# Editing a minibinder against a DUF1016 N-terminal domain-containing protein

The target is a DUF1016 N-terminal domain-containing protein from Pseudomonadota.

Target sequence: MNEITTNDLPAYKDFLEKAKAQIHGTRVRASHAANRELISLYWWLGEHIVKSQKKHGWGKSVVERLSRDLKVEFNAKSGFSPQNLWYMRQFYLEYQHKPNLQQLVGEIPWGHNLLILSKVKNDDAKLYYIKSTLECAGFVAKSYRCR

Starting binder sequence: MNEELKKKAYEIYDEAEEIVENNDEEEAEEKINELIDKYEEEAEKIPDEKDKHDFFIFLYFAQGGSDPEEFMKHIDQ

Predicted complex (target, then binder):
Amino acid sequence: MNEITTNDLPAYKDFLEKAKAQIHGTRVRASHAANRELISLYWWLGEHIVKSQKKHGWGKSVVERLSRDLKVEFNAKSGFSPQNLWYMRQFYLEYQHKPNLQQLVGEIPWGHNLLILSKVKNDDAKLYYIKSTLECAGFVAKSYRCR
Amino acid sequence: MNEELKKKAYEIYDEAEEIVENNDEEEAEEKINELIDKYEEEAEKIPDEKDKHDFFIFLYFAQGGSDPEEFMKHIDQ
């Protein structure tokens, strides 16, 4: 049973760097998968807020009530503020008829989606910024999420 | 956003960075979510509607760990 010697250090450093790269790549893929599920949930919530408001004639108060009830059920997570539920509604409304953009917005973080939704008016410009964000997410270590 | 809110935004980002630096990934996520919840309550008090919305979007941008300079660049357009 051999210990790592001075002559083995270059080989060990190569192994170590490969191990670090594999761990990092796995964490990035897991983070992207979790993000896809989160965006999918926010799409579903936005869609069903819209449909419920149309069906029952409910106004803005349904968002306030839903926020309170969800926070009680799921222990006050930040995703359920009234403002964020309203953003989910606007997100659904913006992209419901834009299938080329729909495929891509699920791949970027929520904050970036909101910034694009708020500040970018033209669909071609939206596509440019979404793709630019995807390049960042594909190449950046998640030491503090996507930078 | 006005300069006071921009300064506050940078302070919040610094708090989030410290949370990430001083905690493991799972615990950091919980503490960041709590931090964002706290500042959502403060954001509701912002009187200017444009500043309020920009600040809310900043909170979710920071929650994802994105560079605040990237965000600030876009709100001045």
């Amino acid at each position: 049973m051999n210990e790592i010697t001075t002559n083995d250090l270059p080989a060990y450093k190569d192994f170590l760097e490969k191990a670090k790269a594999q761990i990092h790549g796995t964490r990035v893929r897991a983070s992207h998968a979790a993000n896809r599920e989160l965006i999918s949930l926010y799409w579903w919530l936005g869609e069903h807020i819209v449909k419920s408001q149309k069906k029952h004639g409910w106004g803005k108060s349904v968002v306030e009530r839903l926020s309170r009830d969800l926070k009680v059920e799921f222990n006050a997570k930040s995703g359920f503020s009234p403002q964020n539920l309203w953003y989910m509604r606007q997100f659904y409304l913006e992209y419901q008829h834009k299938p080329n953009l729909q495929q891509l917005v699920g791949e970027i973080p929520w904050g970036h989606n909101l910034l694009i939704l708020s500040k970018v008016k033209n669909d071609d410009a939206k596509l440019y910024y979404i793709k630019s964000t995807l390049e960042c997410a594909g190449f950046v270590a998640k030491s503090y999420r996507c930078r | 956003m006005n300069e006071e809110l921009k300064k506050k935004a940078y302070e919040i980002y610094d708090e989030a960075e410290e949370i990430v630096e001083n905690n493991d990934e799972e615990e950091a996520e919980e503490k960041i979510n709590e931090l964002i919840d706290k500042y959502e309550e403060e954001a509701e008090k912002i009187p200017d509607e444009k500043d309020k919305h920009d600040f809310f979007i900043f909170l979710y941008f920071a929650q994802g760990g994105s560079d605040p300079e990237e965000f600030m660049k876009h709100i001045d357009q």

All structures and outcomes here are computed predictions, and none has been confirmed by experiment.

## Helix 3 and its surroundings

Candidate 1 changes the binder's I to Y at position 32 and Y to L at position 60. I32 has no stable target contact, while Y60 hydrogen-bonds to target S81 and rests against N84, Y87, W110 and L114. Is this variant predicted to bind more strongly than the parent, meaning the best design so far?

Prediction: No, it appears to bind far more weakly, and the starting design remains the parent. The candidate cannot be placed on the target with confidence. Losing the tyrosine's ring and hydroxyl is a plausible cause, though the edit at position 32 may contribute.

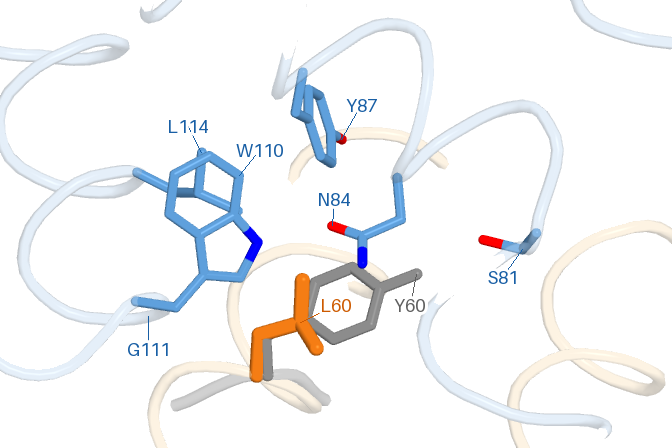
Y to L at position 60 near target S81, N84, Y87, W110 and L114, with the old side chain gray, the new one orange and target residues blue. These views use one predicted model apiece and draw its polar contacts as dashes; a bond that most other predictions lack is treated as absent in the text.

Candidate 2 changes Q to L at position 63 and E to R at position 70. Binder Q63 hydrogen-bonds to target S78, and E70 only grazes target H112. Are these edits likely to strengthen binding?

Prediction: No, they are expected to weaken it, and both are dropped. L63 has no lasting contact, while R70 still just brushes H112. Leucine's side chain cannot form the hydrogen bond, which may explain the loss, but the charge reversal is not tested separately.

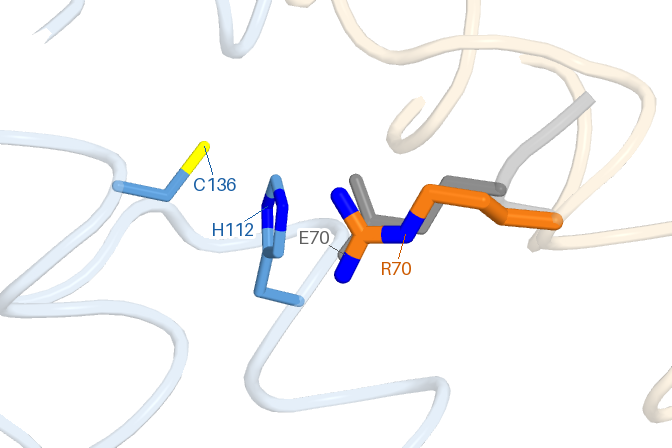
E to R at position 70, beside target H112 and C136.

Candidate 3 changes K to D at position 50, where the binder's lysine lies near the similarly charged target K119. How does it stack up against the parent on predicted binding?

Prediction: Roughly level, so K50 stays. The like-charge pairing disappears, but D50 finds no stable partner. Any repulsion between the flexible lysines probably costs little.

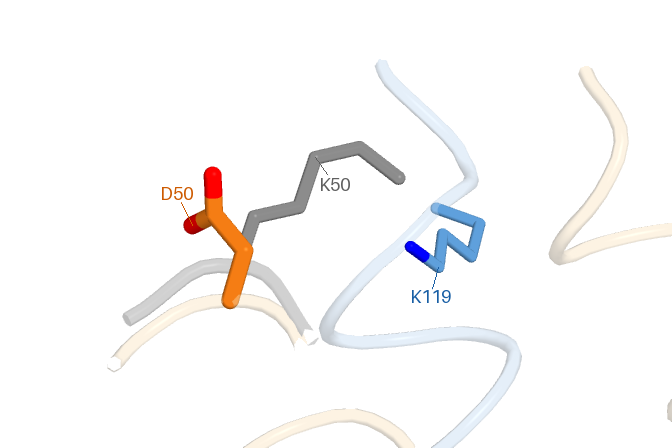
K to D at position 50, beside target K119.

Candidate 4 changes E to Y at position 17, a helix 1 site with no persistent target contact. Following this edit, how does modelled binding compare with the parent's?

Prediction: It is comparable, and the edit is not kept. Y17 also fails to engage the target, which suggests that an aromatic ring adds little here.

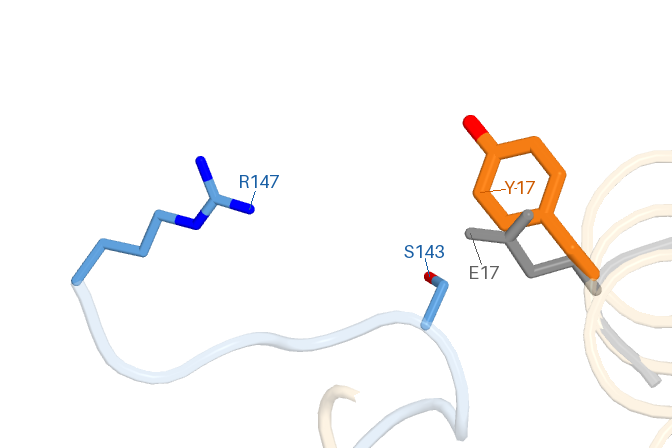
E to Y at position 17, with target S143 and R147.

Candidate 5 changes Y to M at position 60 and F to H at position 61. Binder Y60 reaches target S81, N84, Y87, W110 and L114, while F61 lies against target G111, H112 and L115. How do these edits change predicted affinity?

Prediction: They probably lower it, and the parent stands. M60 keeps W110 and L114 but loses the other contacts, including the S81 hydrogen bond. H61 only skims the phenylalanine's partners. Binder K52, F56 and the I75 backbone gain contacts with target Q83, N84 and K119, respectively. These apparently cannot replace the close fit of the original rings, although neither edit can be blamed alone.

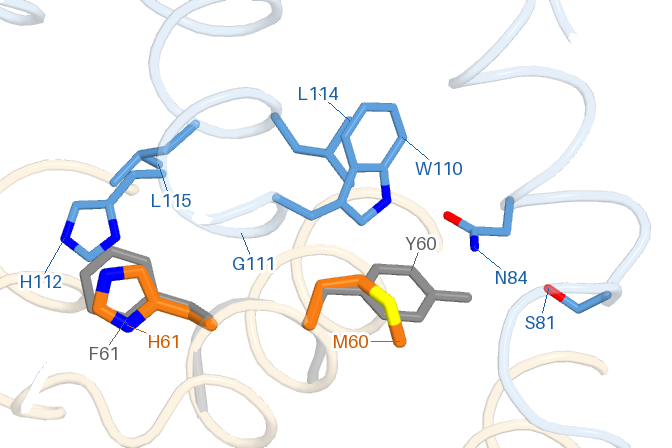
Y to M at position 60 and F to H at position 61, with target S81, N84, W110, G111, H112, L114 and L115.

Candidate 6 changes A to M at position 62, a helix 3 site without a steady partner on the target. Does this leave computed affinity intact?

Prediction: Yes, but with no gain the parent keeps A62. The longer methionine makes no lasting contact either, perhaps because it points away from the surface its neighbours cover.

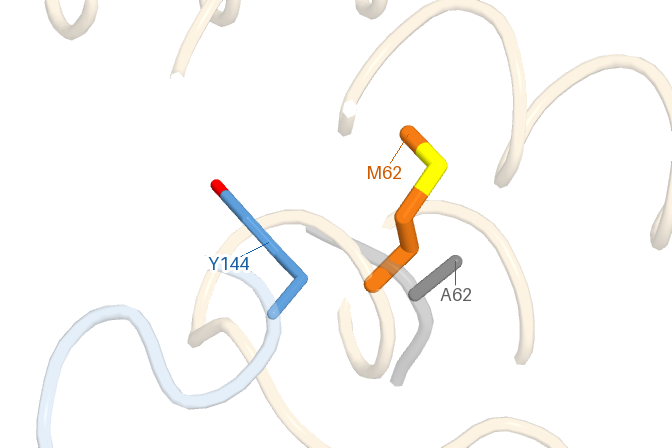
A to M at position 62, with target Y144.

## The loop after helix 3 and the nearby helices

Candidate 7 changes I to E at position 32 and G to V at position 65. Binder I32 has no regular target contact, and G65, in the loop, brushes target R145. Is this variant predicted to bind more strongly?

Prediction: No, it appears to bind much more weakly and is set aside. Neither new residue holds a contact, and the binder shifts. Its I57 leaves target L114 and its Q63 loses target S78, while its H53 and I75 backbone pick up target S118 and K119. A charge replacing a hydrophobic residue, or a branched side chain replacing flexible glycine, could distort the binder itself.

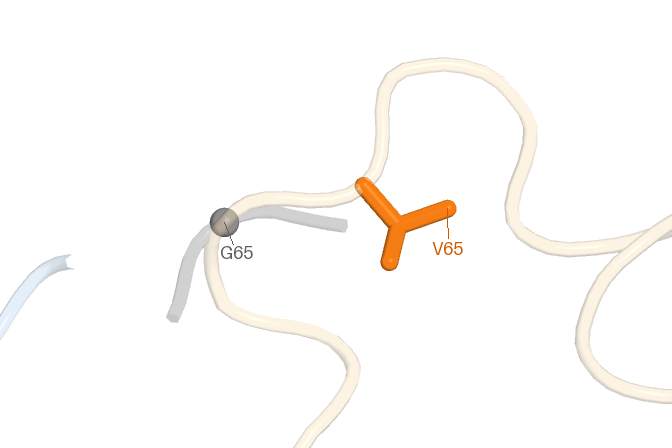
G to V at position 65, with the parent superimposed on the candidate's pose and no target residue near enough to draw.

Candidate 8 changes F to E at position 56 and E to M at position 70. Binder F56 sits against target Q83 and Y87, while E70 lightly touches target H112. Are the edits likely to strengthen binding?

Prediction: No, they are expected to weaken it greatly, and neither is kept. No reliable bound arrangement emerges. Trading a packed ring for a carboxylate seems the likelier cause, though the edits are not separated.

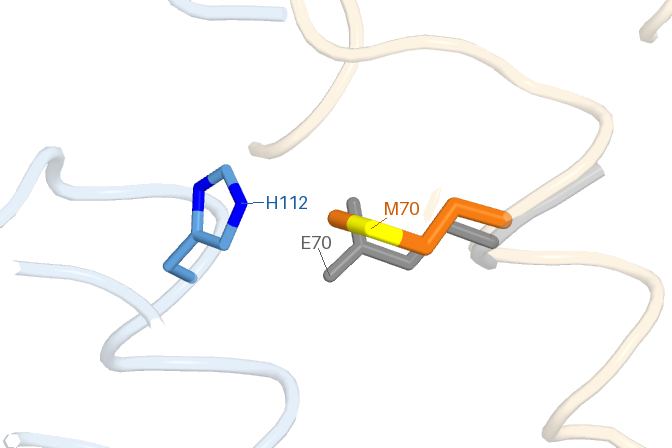
E to M at position 70 near target H112, with the candidate superimposed on the parent's pose.

Candidate 9 makes a single edit, Y to T at position 60, where tyrosine bonds to target S81 and contacts N84, Y87, W110 and L114. How does it stack up against the parent on modelled binding?

Prediction: Far behind it, so Y60 stays. The binder has no dependable placement, and this time position 60 alone is responsible. Threonine has a hydroxyl but is probably too short for this site. Together with the leucine and methionine candidates, this suggests that the site favors tyrosine's combination of reach, flat surface and polar tip.

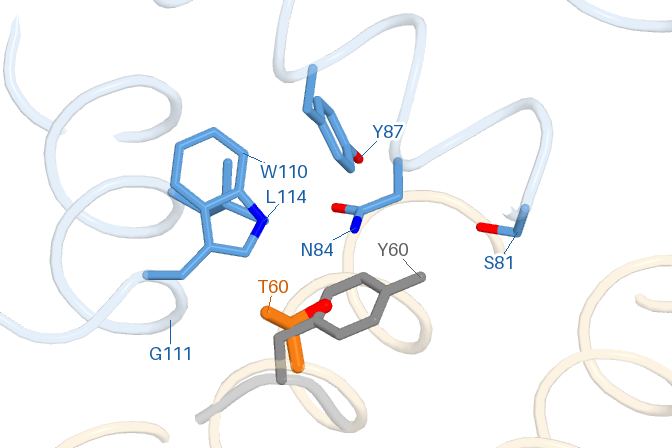
Y to T at position 60, among target S81, N84, Y87, W110, G111 and L114.

Candidate 10 changes S to E at position 66, where the binder's loop hydrogen-bonds to target H112. Following this edit, how does predicted binding compare with the parent's?

Prediction: It is far better, and this candidate becomes the parent. E66 keeps a hydrogen bond to H112 as the binder repositions. Binder E44 now bonds to and rests on target S81, and binder F71 meets H112. In exchange, binder Y60 leaves target Y87 and binder Q63 loses target S78. The longer, charged side chain may hold the histidine from a distance that lets the helices settle better.

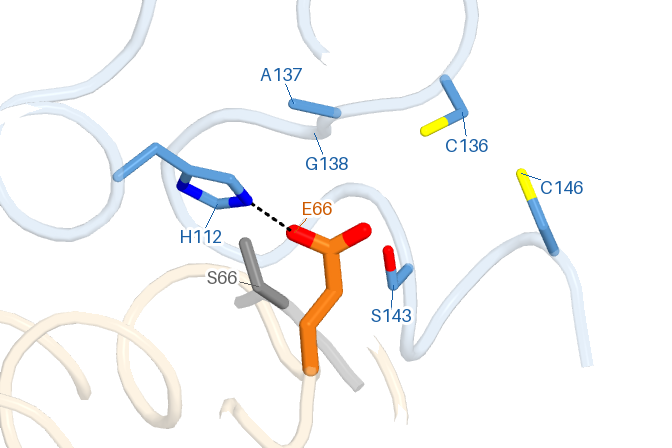
S to E at position 66, with target H112, C136, A137, G138, S143 and C146.

## Contacts along helices 2, 3 and 4

Candidate 11 changes N to D at position 33 and H to N at position 53. Binder N33 grazes target V140, while H53 both hydrogen-bonds to and leans on target Y87 and S118. How do these edits change computed affinity?

Prediction: They probably raise it, and both pass into the new parent. D33 nestles against target K77 and S78, bonding to the serine's backbone and side chain. Binder I36 and E40 also close onto S78. N53 preserves the histidine's hydrogen bonds and its packing against Y87, though not against S118. A carboxylate suits the loop's hydrogen-bond donors and may drive the gain, but neither edit is tested alone.

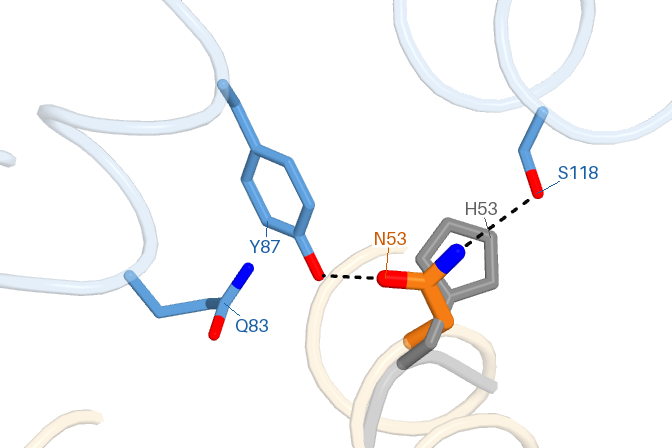
H to N at position 53, with target Q83, Y87 and S118.

Candidate 12 changes I to R at position 75 in helix 4. The isoleucine lies against target Y129 and S132, and its backbone hydrogen-bonds to target Y128. Does the edit leave predicted affinity intact?

Prediction: Yes, it is about the same, and I75 stays. R75 retains only the S132 contact, while binder F71 gains target Y129, possibly offsetting the loss.

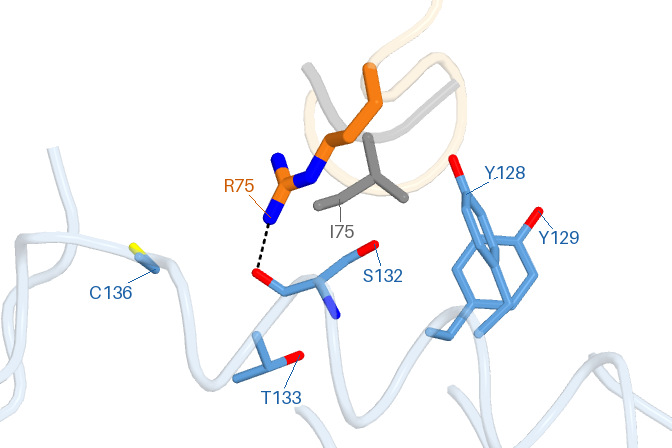
I to R at position 75, with target Y128, Y129, S132, T133 and C136.

Candidate 13 changes I to F at position 75, replacing the same partner of target Y128, Y129 and S132. Is this variant predicted to bind more strongly?

Prediction: No, it appears to bind far more weakly and is discarded. F75 lies against target L115 and K119 instead, and the binder moves. Its E25 loses a salt bridge to target R27, its D33 loses the bond to the target S78 backbone, and its D37 parts from S78. Since flexible arginine is tolerated, the trouble is probably the ring's rigid bulk.

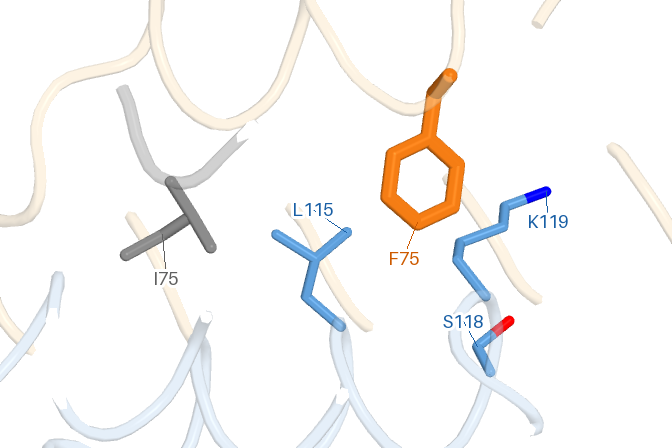
I to F at position 75 near target L115, S118 and K119, with the parent superimposed on the candidate's pose.

## Helix 2 and the target loop around S78

Candidate 14 changes D to F at position 37 and Y to A at position 39. Binder D37 rests against target A76, K77 and S78, while Y39 has no sustained target contact. Are the edits likely to strengthen binding?

Prediction: Yes, stronger binding is expected, and the parent takes both. F37 keeps A76 and S78 and exchanges K77 for target K71, while A39 stays out of contact. The ring may suit the alanine's methyl group and the lysine's hydrocarbon stem, though an indirect effect from position 39 cannot be excluded.

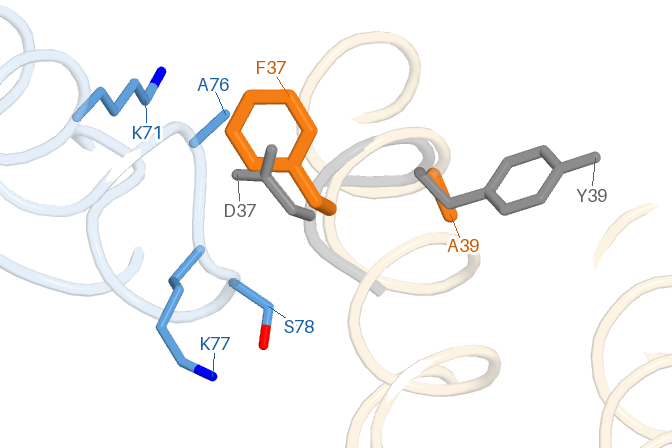
D to F at position 37 and Y to A at position 39, with target K71, A76, K77 and S78.

Candidate 15 changes E to L at position 40. The glutamate lies along target S78 and S81 and hydrogen-bonds to the backbone of target G79. How does the variant stack up against the parent on predicted binding?

Prediction: Far behind it, so E40 is retained. The binder's position on the target becomes uncertain. Leucine's side chain cannot accept a hydrogen bond, so it probably leaves this polar stretch of loop unsatisfied.

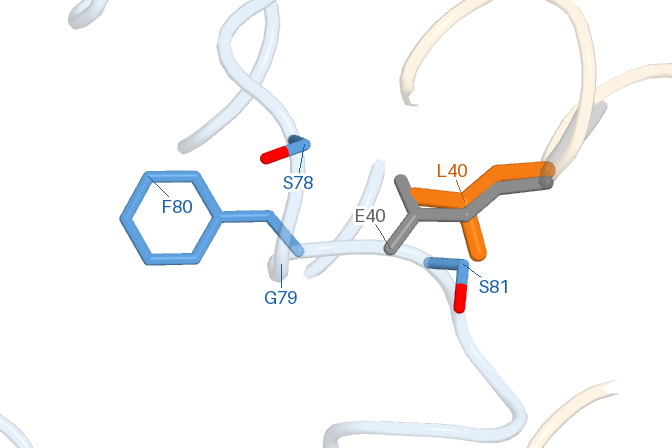
E to L at position 40 near target S78, G79, F80 and S81, with the candidate superimposed on the parent's pose.

Candidate 16 changes D to V at position 33 and D to R at position 76. In this parent, binder D33 forms a salt bridge with target K77 alongside its S78 hydrogen bonds, and binder D76 bonds to target Y129. Following these edits, how does modelled binding compare with the parent's?

Prediction: It is much worse, and neither edit is kept. V33 merely brushes S78, whereas R76 keeps a bond to Y129 and adds packing against it. The contacts point to the lost aspartate at position 33, although the pairing prevents a firm assignment.

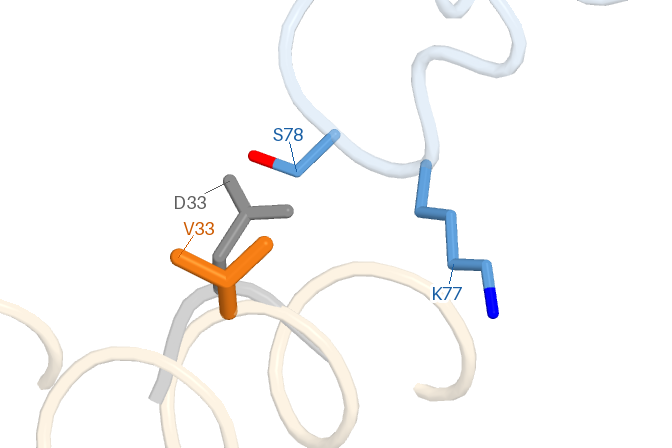
D to V at position 33, with target K77 and S78.

## The whole interface

The best design is candidate 14, predicted to bind far better than the start. It carries N to D at position 33, D to F at position 37, Y to A at position 39, H to N at position 53 and S to E at position 66.

Final sequence: MNEELKKKAYEIYDEAEEIVENNDEEEAEEKIDELIFKAEEEAEKIPDEKDKNDFFIFLYFAQGGEDPEEFMKHIDQ

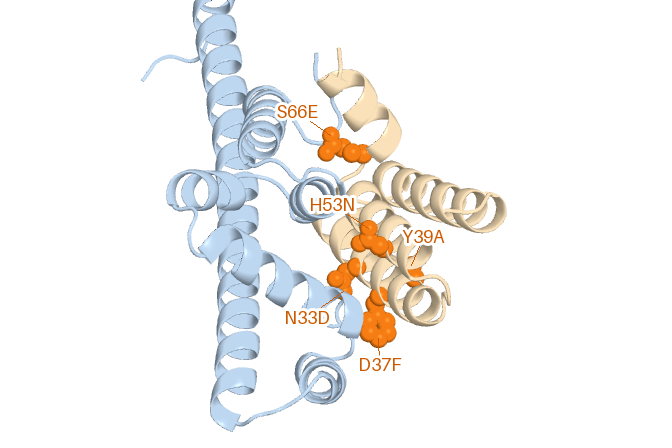
The final complex, with the target pale blue, the binder pale orange and side chains that differ from the start as orange spheres.

Along the target loop from A76 to S81, the predictions favor acidic hydrogen-bond acceptors on helix 2: binder D33, E40 and E44, with the most direct evidence for E40. Beside them, binder F37 offers a hydrophobic ring to target K71 and A76.

On helix 3, they favor aromatic side chains: F56 against target Q83 and Y87, Y60 against target N84, W110 and L114, and F61 against target G111, H112 and L115. Only Y60 is tested alone. Binder N53 supplies polar contacts to target Y87 and S118. Glutamate at position 66, facing target H112, gives the clearest single gain, and isoleucine at position 75 fits against target Y128, Y129 and S132.

The predictions argue against stripping the helix 3 rings, putting hydrophobic residues in place of binder D33 or E40, or placing phenylalanine at position 75. The single edits at binder positions 17, 50 and 62 change little, but the paired edits at 32 and 65 suggest that even residues with little target contact can matter.